The binder, a nanobody, covered a largely helical face of human Jerky protein homolog-like (JRKL), where nonpolar and aromatic side chains lay beside acidic ones, together with the loops around it. All structures and outcomes described here were computed by a predictive model, and none was verified in the laboratory.

Target sequence: LQPEQIYNADETGLFWKCLPSRISVIKGKCTVPGHKSIEERVTIMCCANATGLHKLKLCVVGKAKKPRSFKSTDTLNLPVSYFSQKGAWMDLSIFRQWFDKIFVPQVREYLRSKGLQEKAVLLLDNSPTHPNENVLRSDDGQIFAKYLPPNVASLIQPSDQGVIATMKRNYRAGLLQNNLEEGNDLKSFWKKLTLLDALYEIAMAWNLVKPVTISRAW

Starting nanobody: QLQLVESGGGLVQAGGSMRLSCAASGSIFGHHMGWHRQAPGKQRELVAAISGGRTYYDDSVKGRFTISRDNTKNTVYLQMNSLKVEDTAVYYCARLEFSFDEYDYWGQGTQVTVSS

The two are predicted to dock like this:
């Protein structure tokens, strides 16, 4: 397999209504005016190939089944692949849906566009939220997942520390830039921020992660 | 309220280029502006978005389309290069609005037709 055919995915929590502040790091909590909590967290899953040239559309899991901002509302109108779950956590069902309906088709299209065989492996850490490897394969068996042994997974950190931290930094910087451009004070800005705004901003933050940042993390 | 007017669409041969414009009647600063498209018989899909200097592109257009804005004119552009027949659609400009109880602002759309 070529590096373009080797993918990795990893997950992170995002408190999308939180600006970085000294208060937000106390006790690992994110505090905003009005003391919001669970409804303001989403799970983000990043997925890219080893070269970083193919960054898949982010997968976002939130609590809202169909936010009103998704009116007429098909996921193709979003800059992310959105799923809902009661606690905004990734689970086996969502991961399998993402793999079958999003990962496999997008990887086939990318590899086809590069003149490569439509054959790829998704390397994952061993997590209880991930389904059995046997169910994570395409119909022709050419695109499949493989769990890394614990000792190998700890050495490979493609999305975990550097890539995810860069994306989150880009996200917070983008929010601050929007606030400065609109001229609102911070309290007014936070009251106006919607989940849809956050989805656009995190997608742009992911887009700003350079391929070299991803390839070095391998 | 805010009005968005798209222009620049038309007929173009495959492999050609076209630039769409979206003029806003009010400020686009601090907002996410986007281009969406709807092909006949298909669902509307997000093509590209911009806020500040940050951008997003759908995989189907990445490398071929460029979104940009001119803050002095309150205008957003979509430069479309290496056009394919599959890019044929009505293209809509949109500005995201705040709150789940508020409206999105959309333009009326401009037709882009790519002939083989």
């Amino acid at each position: 397999l070529q590096p373009e055919q080797i993918y990795n995915a990893d997950e992170t929590g995002l408190f999308w209504k939180c600006l970085p502040s000294r208060i937000s790091v106390i006790k690992g909590k994110c505090t905003v005016p009005g003391h919001k909590s669970i409804e303001e967290r989403v799970t983000i899953m990043c997925c890219a190939n080893a070269t970083g040239l193919h960054k898949l559309k982010l997968c976002v899991v939130g609590k809202a089944k169909k936010p009103r901002s998704f009116k007429s509302t098909d996921t193709l109108n979003l800059p992310v692949s959105y799923f809902s779950q009661k606690g905004a956590w990734m689970d086996l069902s969502i991961f399998r849906q993402w793999f079958d309906k999003i990962f496999v088709p997008q990887v086939r299209e990318y590899l086809r566009s590069k003149g490569l065989q439509e054959k790829a492996v998704l390397l994952l850490d061993n997590s209880p939220t991930h389904p059995n490897e046997n169910v994570l394969r395409s119909d022709d068996g050419q695109i499949f997942a493989k769990y890394l042994p614990p000792n190998v997974a700890s050495l490979i950190q493609p999305s975990d520390q550097g890539v995810i931290a860069t994306m989150k930094r880009n996200y917070r910087a983008g929010l601050l830039q929007n606030n400065l451009e609109e001229g609102n004070d911070l309290k007014s800005f936070w009251k106006k921020l919607t989940l849809l705004d956050a989805l656009y901003e995190i997608a742009m933050a992911w887009n700003l992660v350079k391929p070299v940042t991803i390839s070095r993390a391998w | 309220q805010l009005q968005l007017v798209e222009s620049g669409g038309g007929l173009v041969q495959a492999g050609g280029s076209m630039r769409l414009s979206c003029a806003a009647s009010g400020s686009i600063f601090g907002h996410h502006m986007g281009w969406h498209r709807q092909a006949p018989g298909k669902q509307r899909e997000l093509v590209a978005a911009i806020s500040g200097g940050r951008t997003y592109y759908d995989d189907s257009v990445k490398g071929r389309f460029t979104i940009s804005r001119d803050n002095t004119k309150n205008t957003v552009y979509l430069q479309m290069n290496s056009l394919k027949v599959e890019d044929t659609a009505v293209y809509y400009c949109a500005r995201l609005e705040f709150s789940f109880d508020e409206y999105d602002y959309w333009g009326q759309g401009t037709q882009v037709t790519v002939s083989s």

Residues are numbered sequentially along each chain, not by an antibody scheme. At the start, the binder's His32, Leu46, Ala49 and Leu96 gathered around target Tyr200, and binder Arg54 formed a salt bridge with target Glu201. The framework lay along target Leu76 to Pro79, while CDR3 reached toward target Lys192 and Pro67.

## Candidate 1: asparagine at 100

The first candidate put asparagine in place of Phe100, a CDR3 residue that rested against target Pro67 and Leu195. It ranked far lower than the start, which remained the baseline. No reliable binding arrangement emerged, so the reason is uncertain, but a small amide may have been a poor substitute for a ring.

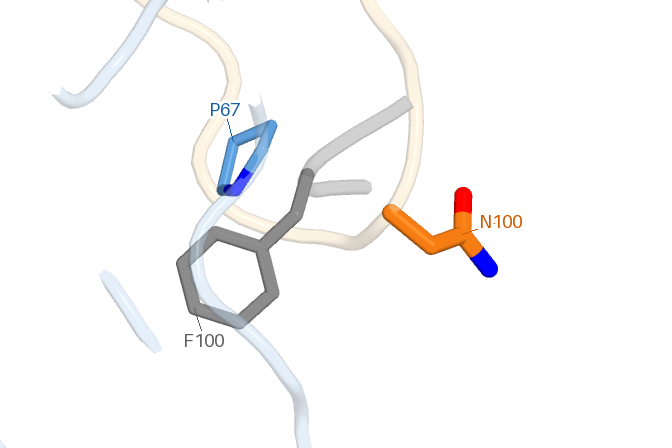
Asparagine (orange) in place of binder Phe100 (gray), with target Pro67 (blue) and the old binder overlaid on the new pose. These views use one predicted model apiece and draw its polar contacts as dashes; the description keeps to bonds found in a majority of the models.

## Candidate 2: glutamine at 101

Glutamine in place of Asp101 removed a negative charge from a CDR3 residue that only grazed target Arg68. The substitution was predicted to be neutral and was not kept. Gln101 had no consistent partner, and although a few contacts shifted elsewhere, the aspartate's charge seemed to have contributed little.

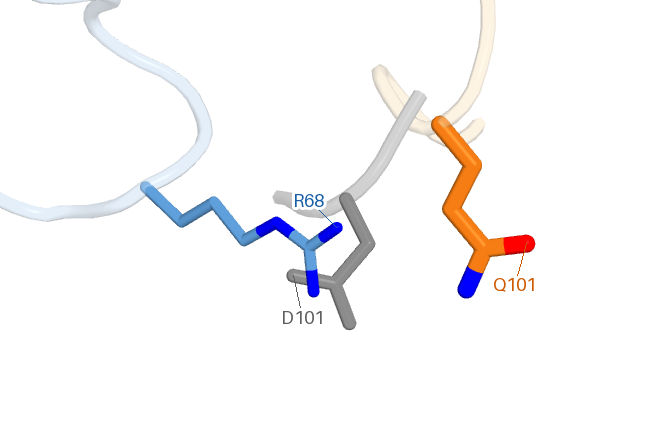
Glutamine in place of binder Asp101, with target Arg68.

## Candidate 3: histidine at 100

Histidine in place of Phe100 offered a smaller, more polar ring where the binder had met target Pro67 and Leu195. This was predicted to be beneficial, and the candidate became the baseline. His100 gave up those contacts and only brushed target Arg68, so direct packing did not explain the gain. Taken with the asparagine result, it suggested that the loop suited a ring with some polarity.

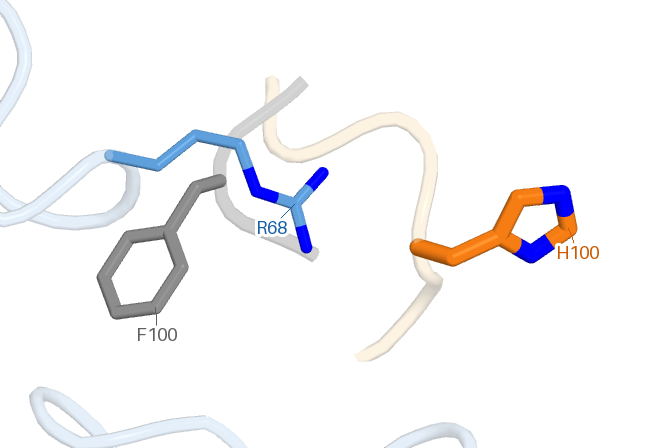
Histidine in place of binder Phe100, overlaid, with target Arg68.

## Candidate 4: threonine at 32

Threonine went in place of His32, a CDR1 residue that lay against target Asp197, Tyr200 and Met204 and hydrogen-bonded to Glu201. The candidate ranked far lower and was dropped. It could not be placed on the target with confidence. Possibly threonine, which branches close to the backbone, fitted this central position badly.

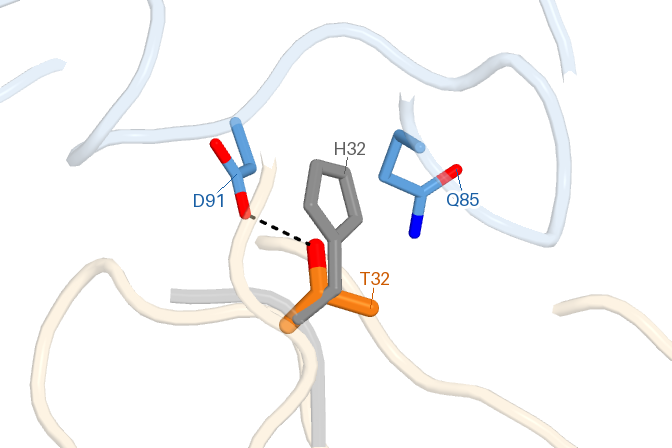
Threonine in place of binder His32, overlaid, with target Gln85 and Asp91.

## Candidate 5: alanine at 103

Alanine in place of Tyr103 removed a CDR3 ring that had only marginal contact with target Lys71. The substitution was predicted to be severely damaging, and tyrosine stayed. The model found no convincing pose. So slight a contact could hardly account for this, and the tyrosine may instead have supported the shape of CDR3.

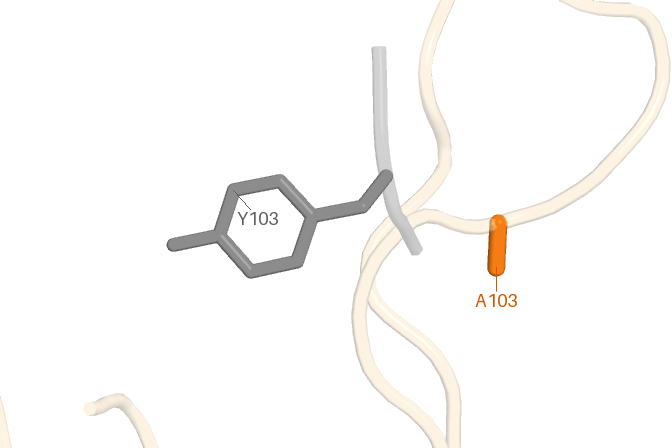
Alanine in place of binder Tyr103, overlaid, with no target residue close enough to be drawn.

## Candidate 6: methionine at 49

Methionine in place of Ala49 lengthened a CDR2 side chain that sat against target Tyr200. This was predicted to be strongly deleterious, leaving the baseline unchanged. There was no dependable pose to inspect, but a likely cause was crowding, since a methyl group already reached the target's ring.

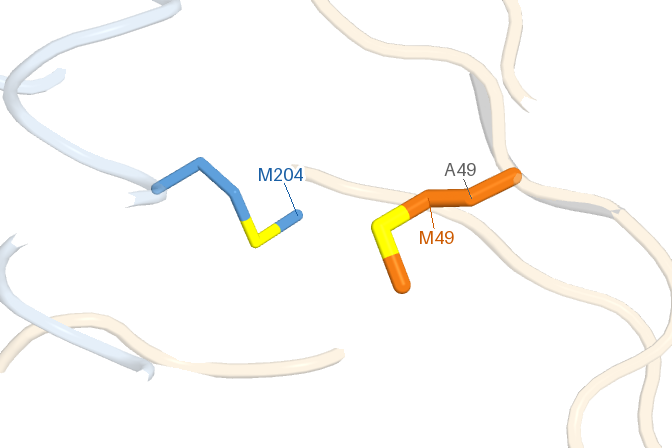
Methionine in place of binder Ala49, overlaid, with target Met204.

## Candidate 7: threonine at 103

Threonine in place of Tyr103 kept a hydroxyl on the binder residue that had skimmed target Lys71. The candidate ranked far below the baseline and was set aside. Its position on the target was again uncertain. Neither alanine nor threonine had stood in for tyrosine, which pointed to a need for its bulk or reach.

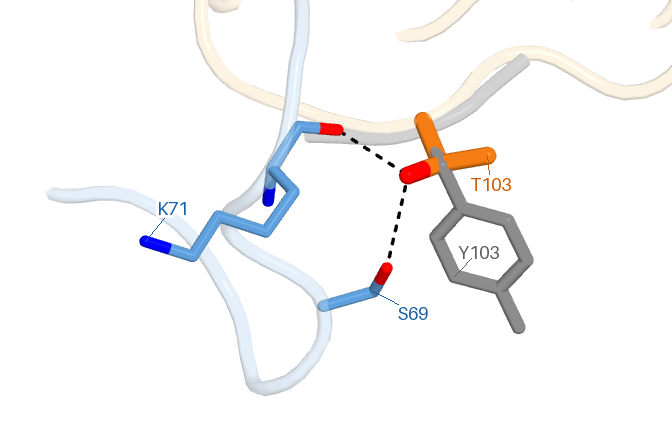
Threonine in place of binder Tyr103, overlaid, with target Ser69 and Lys71.

## Candidate 8: arginine at 32

Arginine in place of His32 brought a positive charge to the binder position that touched target Asp197, Tyr200 and Met204 and hydrogen-bonded to Glu201. The candidate was predicted to bind more tightly and became the baseline, now carrying Arg32 and His100.

Arg32 formed a salt bridge with target Asp197 and still lay against Tyr200. Pairing a long, basic side chain with this acidic patch probably outweighed the losses, which included binder His36 packing against target Asn77 and the salt bridge from binder Arg69 to target Glu181.

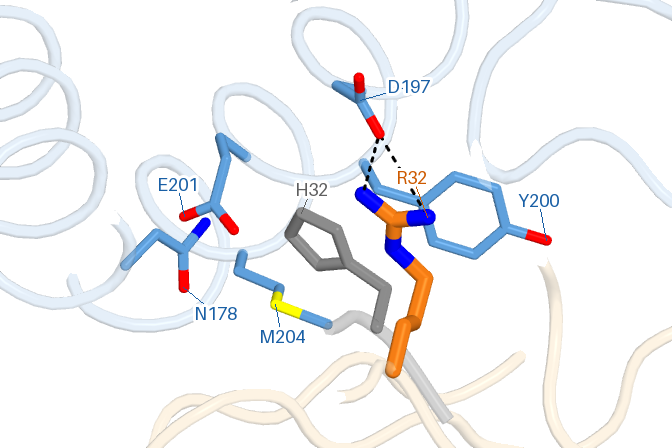
Arginine in place of binder His32, with target Asn178, Asp197, Tyr200, Glu201 and Met204.

## Candidate 9: tyrosine at 100

Tyrosine was tried in place of binder His100, which by now leaned on target Arg68. It was predicted to be tolerated, with no advantage, so histidine remained. Tyr100 reached target Arg68, Ser69 and Thr194, and new hydrogen bonds appeared elsewhere, but binder Asp104 came close to target Asp74. That repulsion may have offset the gains, or either polar ring may simply have sufficed.

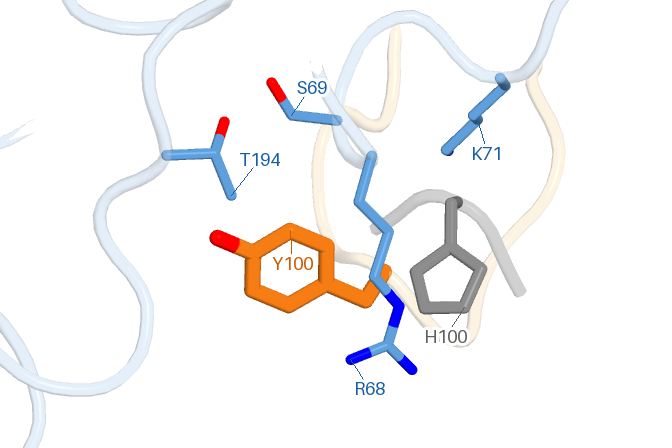
Tyrosine in place of binder His100, with target Arg68, Ser69, Lys71 and Thr194.

## Candidate 10: alanine at 99

Alanine in place of Ser99 took the hydroxyl from a CDR3 residue whose backbone hydrogen-bonded to target Lys71. This candidate was predicted to bind more weakly and was not retained.

Ala99 made only glancing contact with target Lys192 and Thr194. The backbone bonds from binder residues 97, 99 and 102 to target Lys71 disappeared, as did the packing of binder His100 against target Arg68. The loop appeared to have shifted without finding a new anchor, and added framework contacts did not compensate.

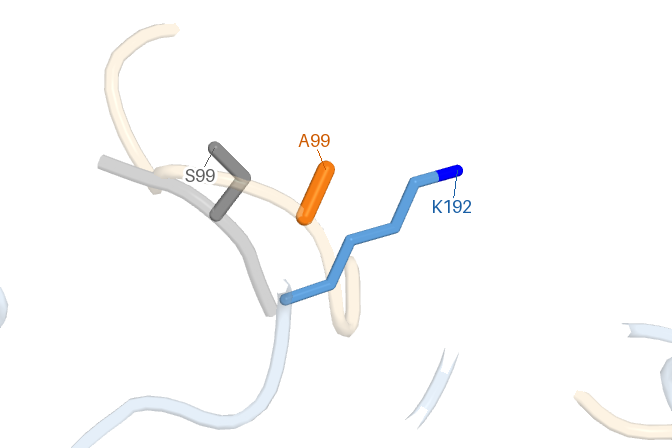
Alanine in place of binder Ser99, overlaid, with target Lys192.

## Candidate 11: glycine at 99

Glycine in place of Ser99 removed the side chain altogether from the binder residue bonded through its backbone to target Lys71. The substitution was predicted to be advantageous and joined Arg32 and His100 in the baseline.

The same contacts with target Lys71 and Arg68 were lost as with alanine, but the Gly99 backbone hydrogen-bonded to target Asp197. Binder Leu96 also settled against target Leu196, binder His36 packed against target Asn77, and binder Asp59 hydrogen-bonded to target His54. Glycine allows backbone angles that other residues disfavor, which plausibly let the loop fit against the helix.

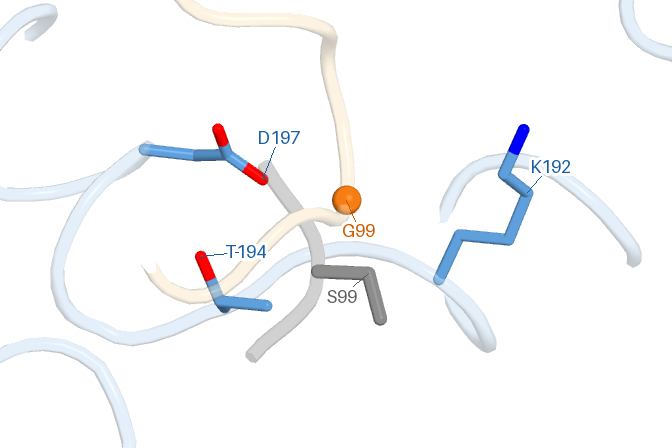
Glycine in place of binder Ser99, overlaid, with target Lys192, Thr194 and Asp197.

## Candidate 12: alanine at 32

Alanine went in place of binder Arg32, which in this baseline lay against target Tyr200 and formed salt bridges with Asp197 and Glu201. The candidate ranked slightly lower, and arginine was kept.

Ala32 scarcely reached target Tyr200, though new hydrogen bonds from binder Gly52 and Arg54 to target Gln177 may have softened the loss. The mild penalty suggested that shortness alone did not explain the threonine result, although the two were tried on different baselines.

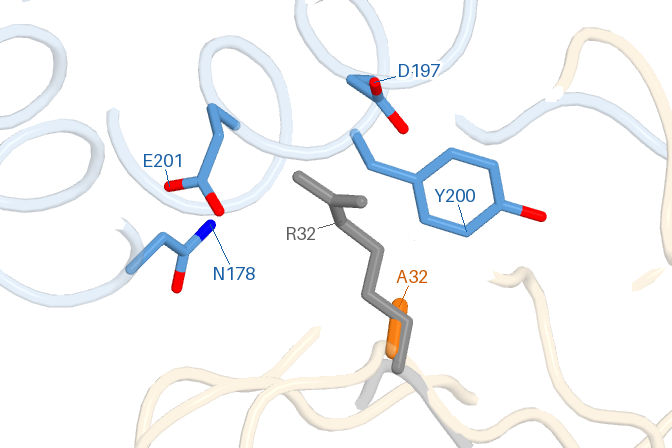
Alanine in place of binder Arg32, with target Asn178, Asp197, Tyr200 and Glu201.

## Candidate 13: valine at 50

Valine in place of Ile50 trimmed a CDR2 residue in faint contact with target Met204. The candidate ranked about level with the baseline and was not adopted. Val50 touched the same methionine just as lightly, so the extra carbon of isoleucine probably mattered little.

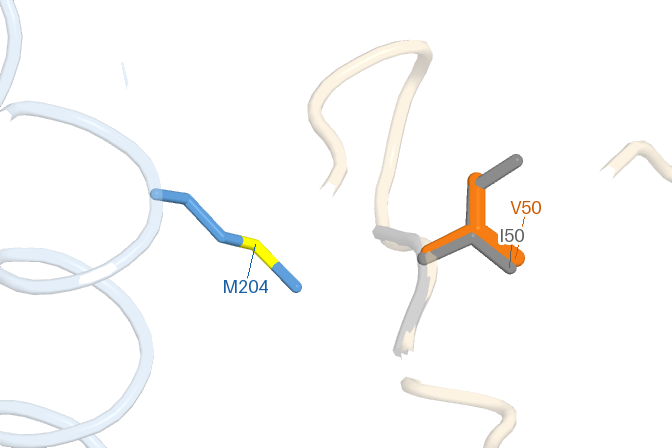
Valine in place of binder Ile50, with target Met204.

## Candidate 14: tyrosine at 101

Tyrosine in place of Asp101 put a ring at a binder position that now rested on target Arg68. The substitution was predicted to be neutral, and aspartate stayed. Tyr101 spread across target Arg68, Ser69 and Thr194, while binder Glu86 neared the like-charged target Glu109. Together with the glutamine result, this implied a permissive position.

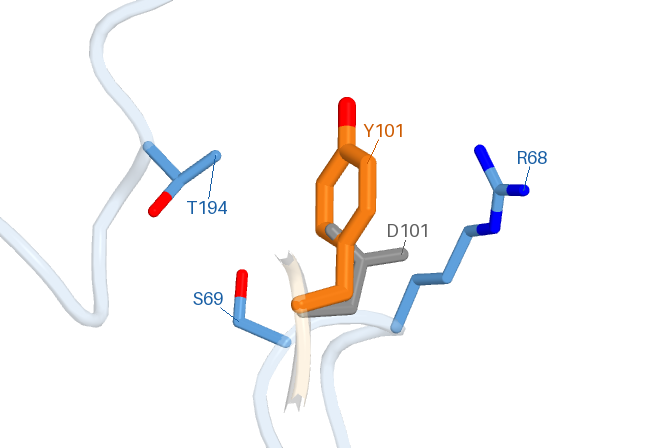
Tyrosine in place of binder Asp101, with target Arg68, Ser69 and Thr194.

## The final design and the target's preferences

Candidate 11 was the best overall, with arginine in place of His32, glycine in place of Ser99 and histidine in place of Phe100. It ranked far higher than the start, and its interface was predicted with confidence.

Final nanobody: QLQLVESGGGLVQAGGSMRLSCAASGSIFGHRMGWHRQAPGKQRELVAAISGGRTYYDDSVKGRFTISRDNTKNTVYLQMNSLKVEDTAVYYCARLEFGHDEYDYWGQGTQVTVSS

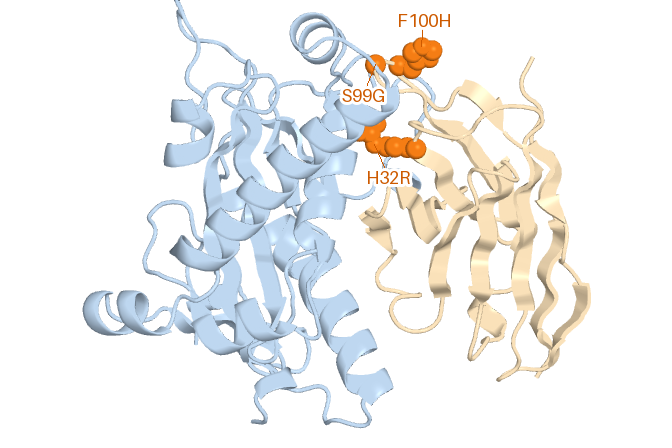
The final complex, with the target pale blue, the binder pale orange and the substituted residues Arg32, Gly99 and His100 as orange spheres.

The predictions favored a binder that enclosed target Tyr200 and met the neighboring acids with positive charge. Binder Leu46, Ala49 and Leu96 supplied nonpolar packing around that ring, and Tyr103 hydrogen-bonded to it. Binder Arg32 paired with target Asp197 and Glu201, and binder Arg54 with the latter. On the flanks, binder Phe98 lay against target Phe189 and Leu193, and the framework held target Leu76 and Asn77, although no substitution probed those binder positions.

In CDR3, the predictions favored glycine at 99, a polar ring such as histidine or tyrosine at 100, and tyrosine at 103, while positions 50 and 101 accepted the alternatives tried. They weighed slightly against alanine at 32, plainly against alanine at 99, and heavily against threonine at 32, methionine at 49, asparagine at 100 and a small residue at 103.